# Designing a minibinder for a mycobacterial tRNA ribosyltransferase

The target is S-adenosylmethionine tRNA ribosyltransferase from Mycobacterium, possibly a single domain of it.

Target sequence: MVDELRRVLAGGGAAARHAEIALGEGPLRQRLSASIRALAEHRGPRSSICPSDAARAVGGNDWRDLMADAYGAARELAKGGSIEITQRGAVLDPAGQWRGPIRIRSTGRRS

Starting binder: GPEDELVELAPGIPLTRAEFEALAANPEEYLAKVRERLRREGYSEEEIDAFAWLNLERIKEALKAQ

Every structure and outcome described here is a computed prediction rather than a measurement.

## Step 1. What does F51Y/E57F do in the binder's third helix?

Result: The pair ranks higher than the start and becomes the current lead. Y51 lies against target G100 and P101, as F51 does. E57 places a negative charge near target D65, whereas F57 rests against D65 and A68. Relief of that repulsion may help, but neither substitution is tested alone.

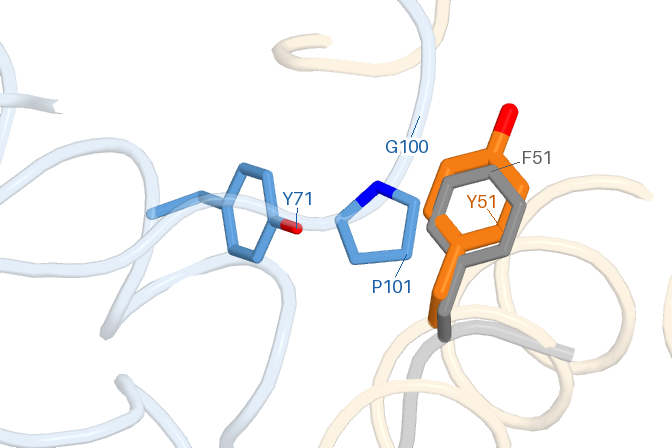
F51Y with target Y71, G100 and P101, showing the old side chain in gray, the new in orange and the target in blue. Dashes in these pictures mark polar contacts in a single prediction; the text follows the consensus of the predictions, so the two can differ.

## Step 2. How does Y51D fare in the same helix?

Result: It scores below the current lead, so Y51 stays. Aspartate still reaches target G100 and P101, but a small charged group probably covers this nonpolar patch less well than a ring. Binder L54 also loses touch with target A68.

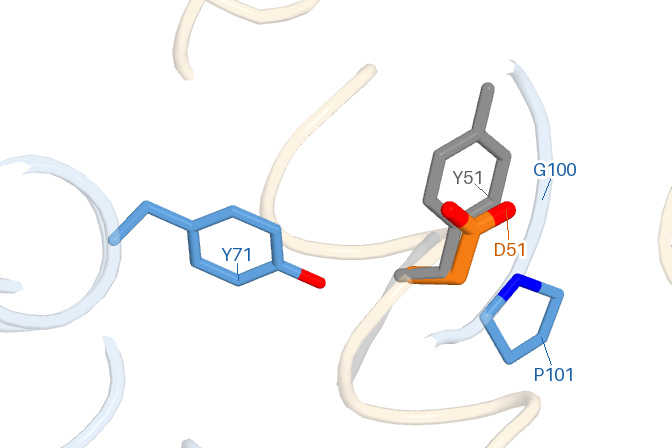
Y51D beside target Y71, G100 and P101.

## Step 3. What follows from E47V in helix 3?

Result: The variant ranks far lower and is dropped. Binder E47 lies along target R103 and forms a salt bridge with it. With valine, the complex has no reliably predicted arrangement, perhaps because this short, nonpolar side chain offers arginine no polar partner.

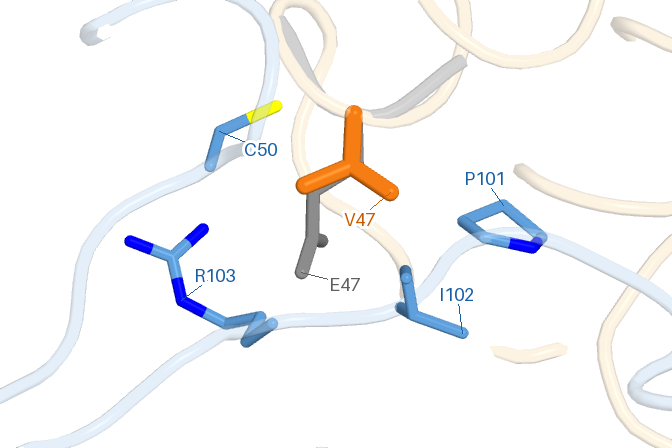
E47V laid onto the lead's pose, with target C50, P101 and R103.

## Step 4. What about P14V in the binder's second strand?

Result: This substitution scores far above the current lead and is carried forward. P14 rests against target Q97 and W98. V14 keeps the Q97 contact and adds a backbone-to-backbone hydrogen bond with W98. Proline lacks an amide hydrogen, so replacing it plausibly lets the strand pair with this target loop. Binder A10 and P11 also settle against target Y71.

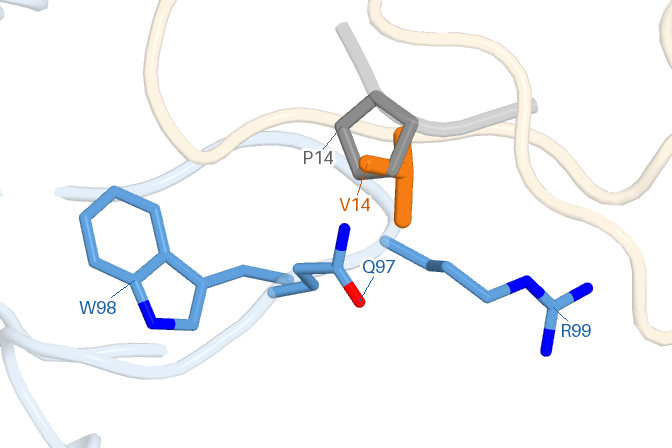
P14V with target Q97, W98 and R99.

## Step 5. How does A10G/G12L, in strand 1 and the following loop, compare?

Result: It ranks far below the current lead and is discarded. G10 gives up alanine's contact with target Y71. L12 reaches target Y71, R75 and W98, but without glycine's backbone hydrogen bond to W98, and binder P11 and I13 lose contacts too. The bulkier residue may unseat the turn, although either substitution could be responsible.

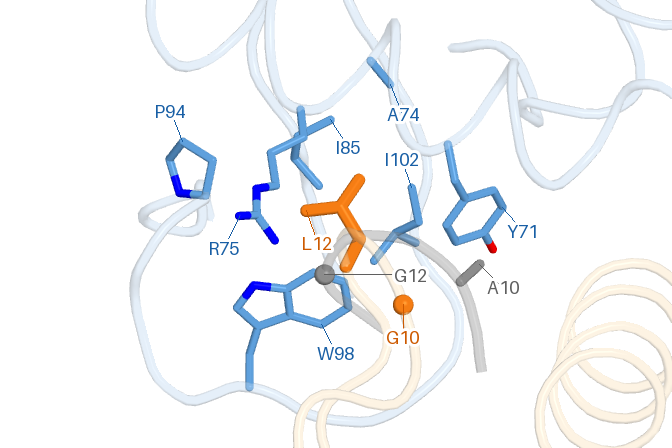
A10G/G12L with target residues including Y71, R75 and W98.

## Step 6. What happens with E19D/E47Q, in helices 1 and 3?

Result: The pair scores far lower, leaving the lead unchanged. Binder E19 and E47 form salt bridges with target R99 and R103, respectively. Aspartate shortens the first side chain and glutamine neutralizes the second. No dependable binding mode emerges, and the two effects cannot be separated.

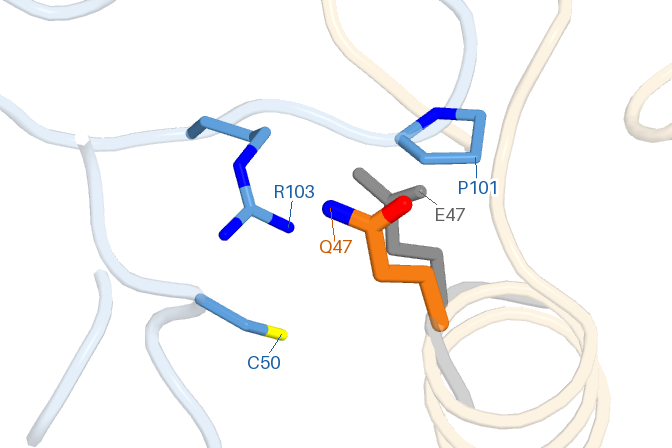
E47Q laid onto the lead's pose, with target C50, P101 and R103.

## Step 7. What is the effect of Y43F, in the loop before helix 3?

Result: It ranks much lower and is not kept. Binder Y43 sits against target R88 and P101. Phenylalanine removes only the hydroxyl, yet the binder's placement becomes uncertain. The contacts do not explain so large a fall.

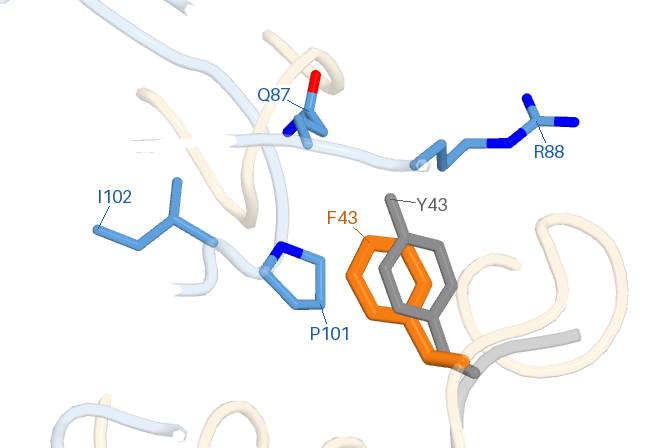
Y43F laid onto the lead's pose, with target Q87, R88 and P101.

## Step 8. Where does Y51I rank?

Result: Far below the current lead, which keeps Y51. Tyrosine covers target G100 and P101, while the isoleucine variant cannot be placed with confidence. Together with Y51D, this suggests that a flat aromatic ring suits the patch and that hydrophobicity alone is insufficient.

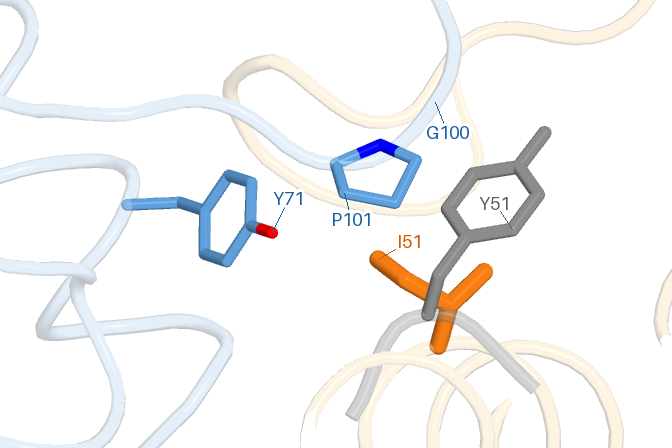
Y51I near target Y71, G100 and P101.

## Step 9. What does E19T do in helix 1?

Result: The design scores far lower and is set aside. Threonine has neither the charge nor the reach that lets binder E19 pair with target R99, which may be why no trustworthy complex is predicted.

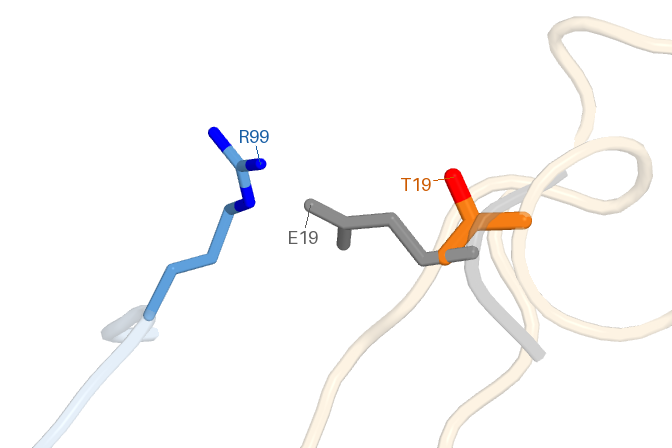
E19T laid onto the lead's pose, with target R99.

## Step 10. How does V14S/L54Q, in strand 2 and helix 3, perform?

Result: It ranks far lower, so both substitutions are dropped. S14 hydrogen-bonds through its backbone to target R99, but both backbone bonds to target W98, from binder positions 12 and 14, disappear. Q54 only grazes target M67 and A68, whereas L54 leans on target Y71. Lower strand propensity, lost hydrophobic contact or both could be the cause.

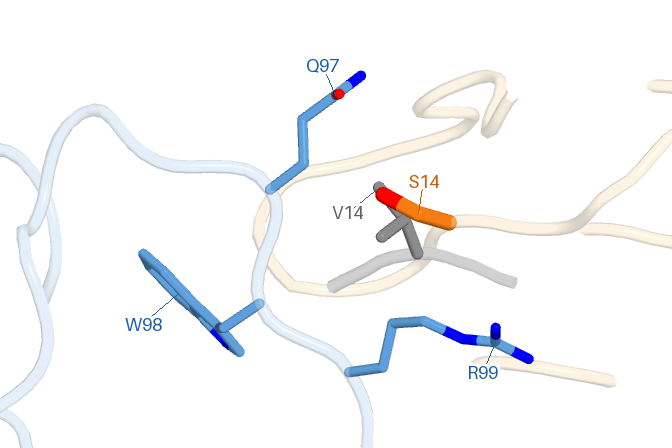
V14S with target Q97, W98 and R99.

## Step 11. What comes of I13L in strand 2?

Result: The variant scores below the current lead, and I13 remains. Isoleucine nestles among target Y71, W98 and I102, while leucine merely brushes W98. Since the two are the same size, isoleucine's branching near the backbone probably accounts for its better fit.

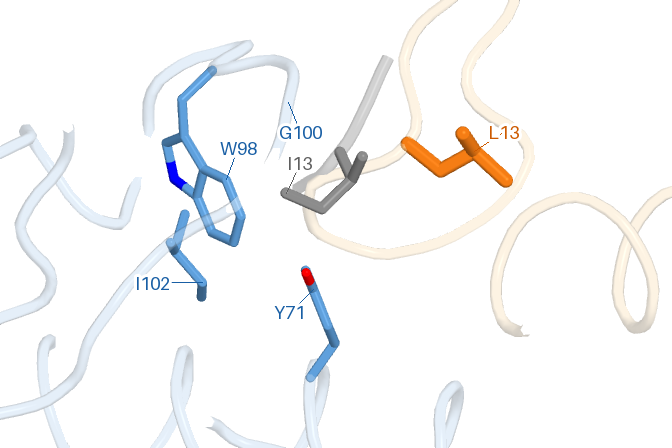
I13L with target Y71, W98 and I102.

## Step 12. And E19H in helix 1?

Result: It ranks far lower and is not adopted. The salt bridge to target R99 is gone, and histidine finds no lasting partner. Binder A10 and P11 also leave target Y71, suggesting that this charge pair helps position the wider interface.

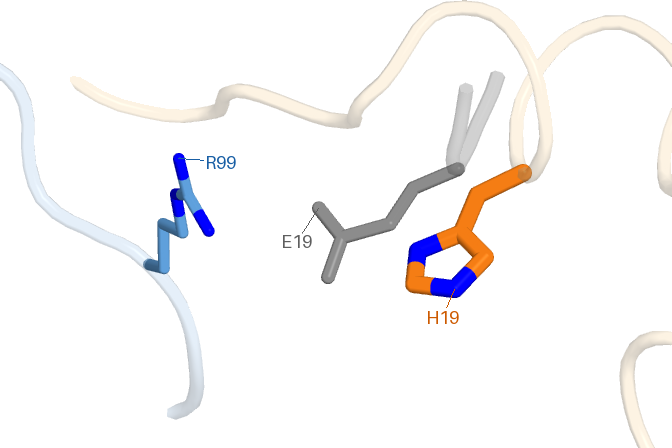
E19H near target R99.

## Step 13. What does G12D/Y43F do across two loops?

Result: The combination scores far below the current lead and is discarded. F43 retains tyrosine's contacts with target R88 and P101. D12 touches target Y71 but loses the backbone bond to W98, and binder A10 and P11 slip off Y71. This resembles step 5, but Y43F alone also ranks far lower, so G12D cannot be singled out.

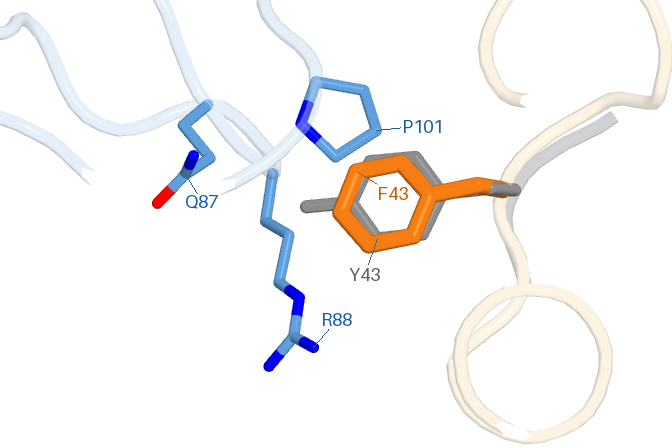
Y43F with target Q87, R88 and P101.

## Step 14. How does E47R fare in helix 3?

Result: It ranks far lower, and E47 stays. The substitution puts a positive charge where glutamate pairs with target R103. Repulsion between the arginines is a likely reason that the prediction settles on no credible arrangement.

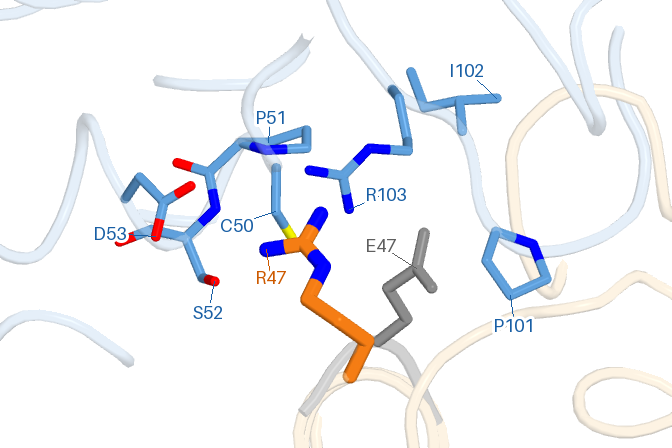
E47R laid onto the lead's pose, with target residues including D53, P101 and R103.

## Step 15. What about P11S/E47Q, in the turn between the strands and in helix 3?

Result: The pair scores lower and is not carried forward. Binder P11 fits against target A68, Y71 and G72, whereas serine makes only glancing contacts. Q47 replaces the salt bridge to target R103 with a hydrogen bond and also touches target C50. Glutamine can therefore occupy this site in the model, though either substitution may cause the decline.

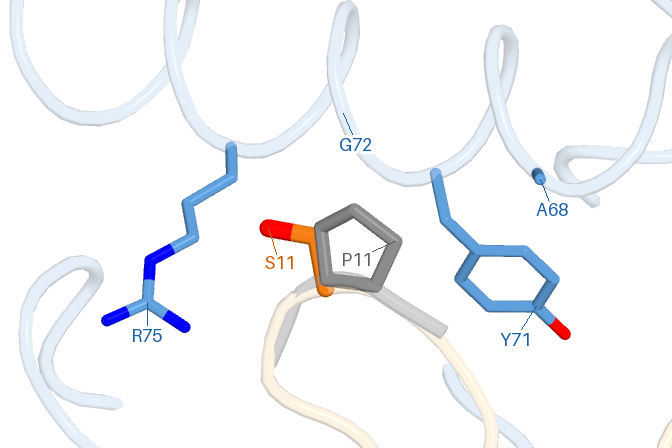
P11S with target A68, Y71, G72 and R75.

## Step 16. How does L15I/Y43F, in strand 2 and the loop before helix 3, compare?

Result: It ranks higher and becomes the current lead. L15 has no steady partner, and I15 only skims target R99. F43 keeps the contacts with target R88 and P101 and adds Q87, while binder E47 loses its salt bridge to target R103.

Y43F alone ranks far lower on the same lead, so L15I makes the difference when F43 is present. The contacts do not show why, though isoleucine may steady the strand. L15I is not tested by itself.

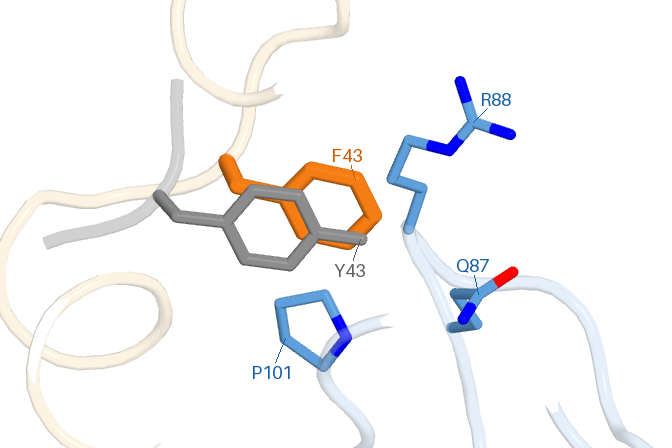
Y43F with target Q87, R88 and P101.

## Step 17. What follows from E41V/F43W, in helix 2 and the next loop?

Result: The variant scores far below the current lead and is dropped. Binder E41 makes a backbone hydrogen bond to target R88, and F43 lies against target Q87, R88 and P101. The variant has no well-defined placement. Tryptophan may be too bulky, or valine may disturb the helix.

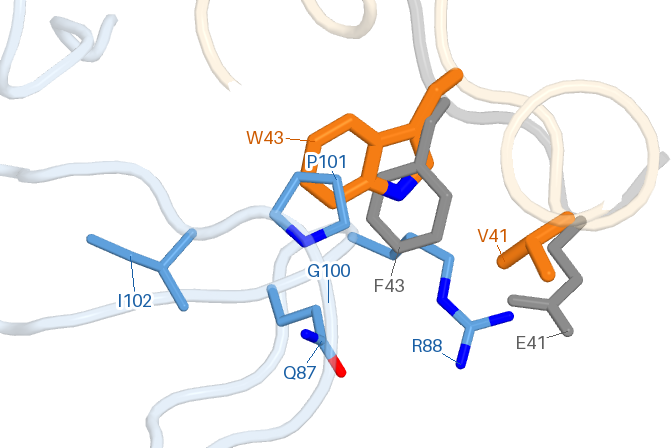
E41V/F43W laid onto the lead's pose, with target Q87, R88, P101 and their neighbors.

## The best design

The lead from step 16 is the best overall. It carries P14V/L15I/Y43F/F51Y/E57F, ranks far above the start and has a confidently predicted interface.

Final binder: GPEDELVELAPGIVITRAEFEALAANPEEYLAKVRERLRREGFSEEEIDAYAWLNLFRIKEALKAQ

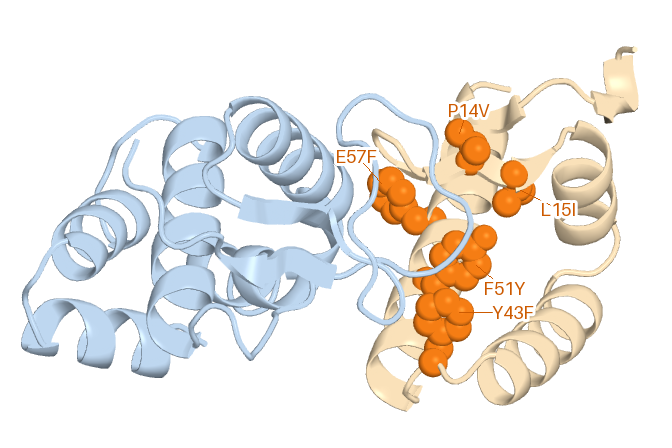
The whole final complex, with the target in pale blue, the binder in pale orange and side chains that differ from the start as orange spheres.

## What does this target want from a binder?

The predictions favor a binder strand that pairs with the backbone of target W98, using G12 and a residue such as valine, rather than proline, at binder position 14. Beside it, binder A10, P11, I13 and L54 form a nonpolar surface around target Y71, with isoleucine preferred to leucine at 13.

Around target P101, the models favor aromatic rings at binder positions 43 and 51, supported by L38. F43 ranks well only alongside I15. Binder W53 covers target R64 and M67.

The target's arginines favor acidic partners: binder E19 for target R99, and binder E46 and E47 near target R103, with E46 supplying the salt bridge in the final model.

The predictions argue against threonine or histidine at binder position 19, valine or arginine at 47, and aspartate or isoleucine at 51. Larger residues at 12, tryptophan at 43 and polar residues at 11, 14 or 54 also look unfavorable, though each appears only alongside another substitution.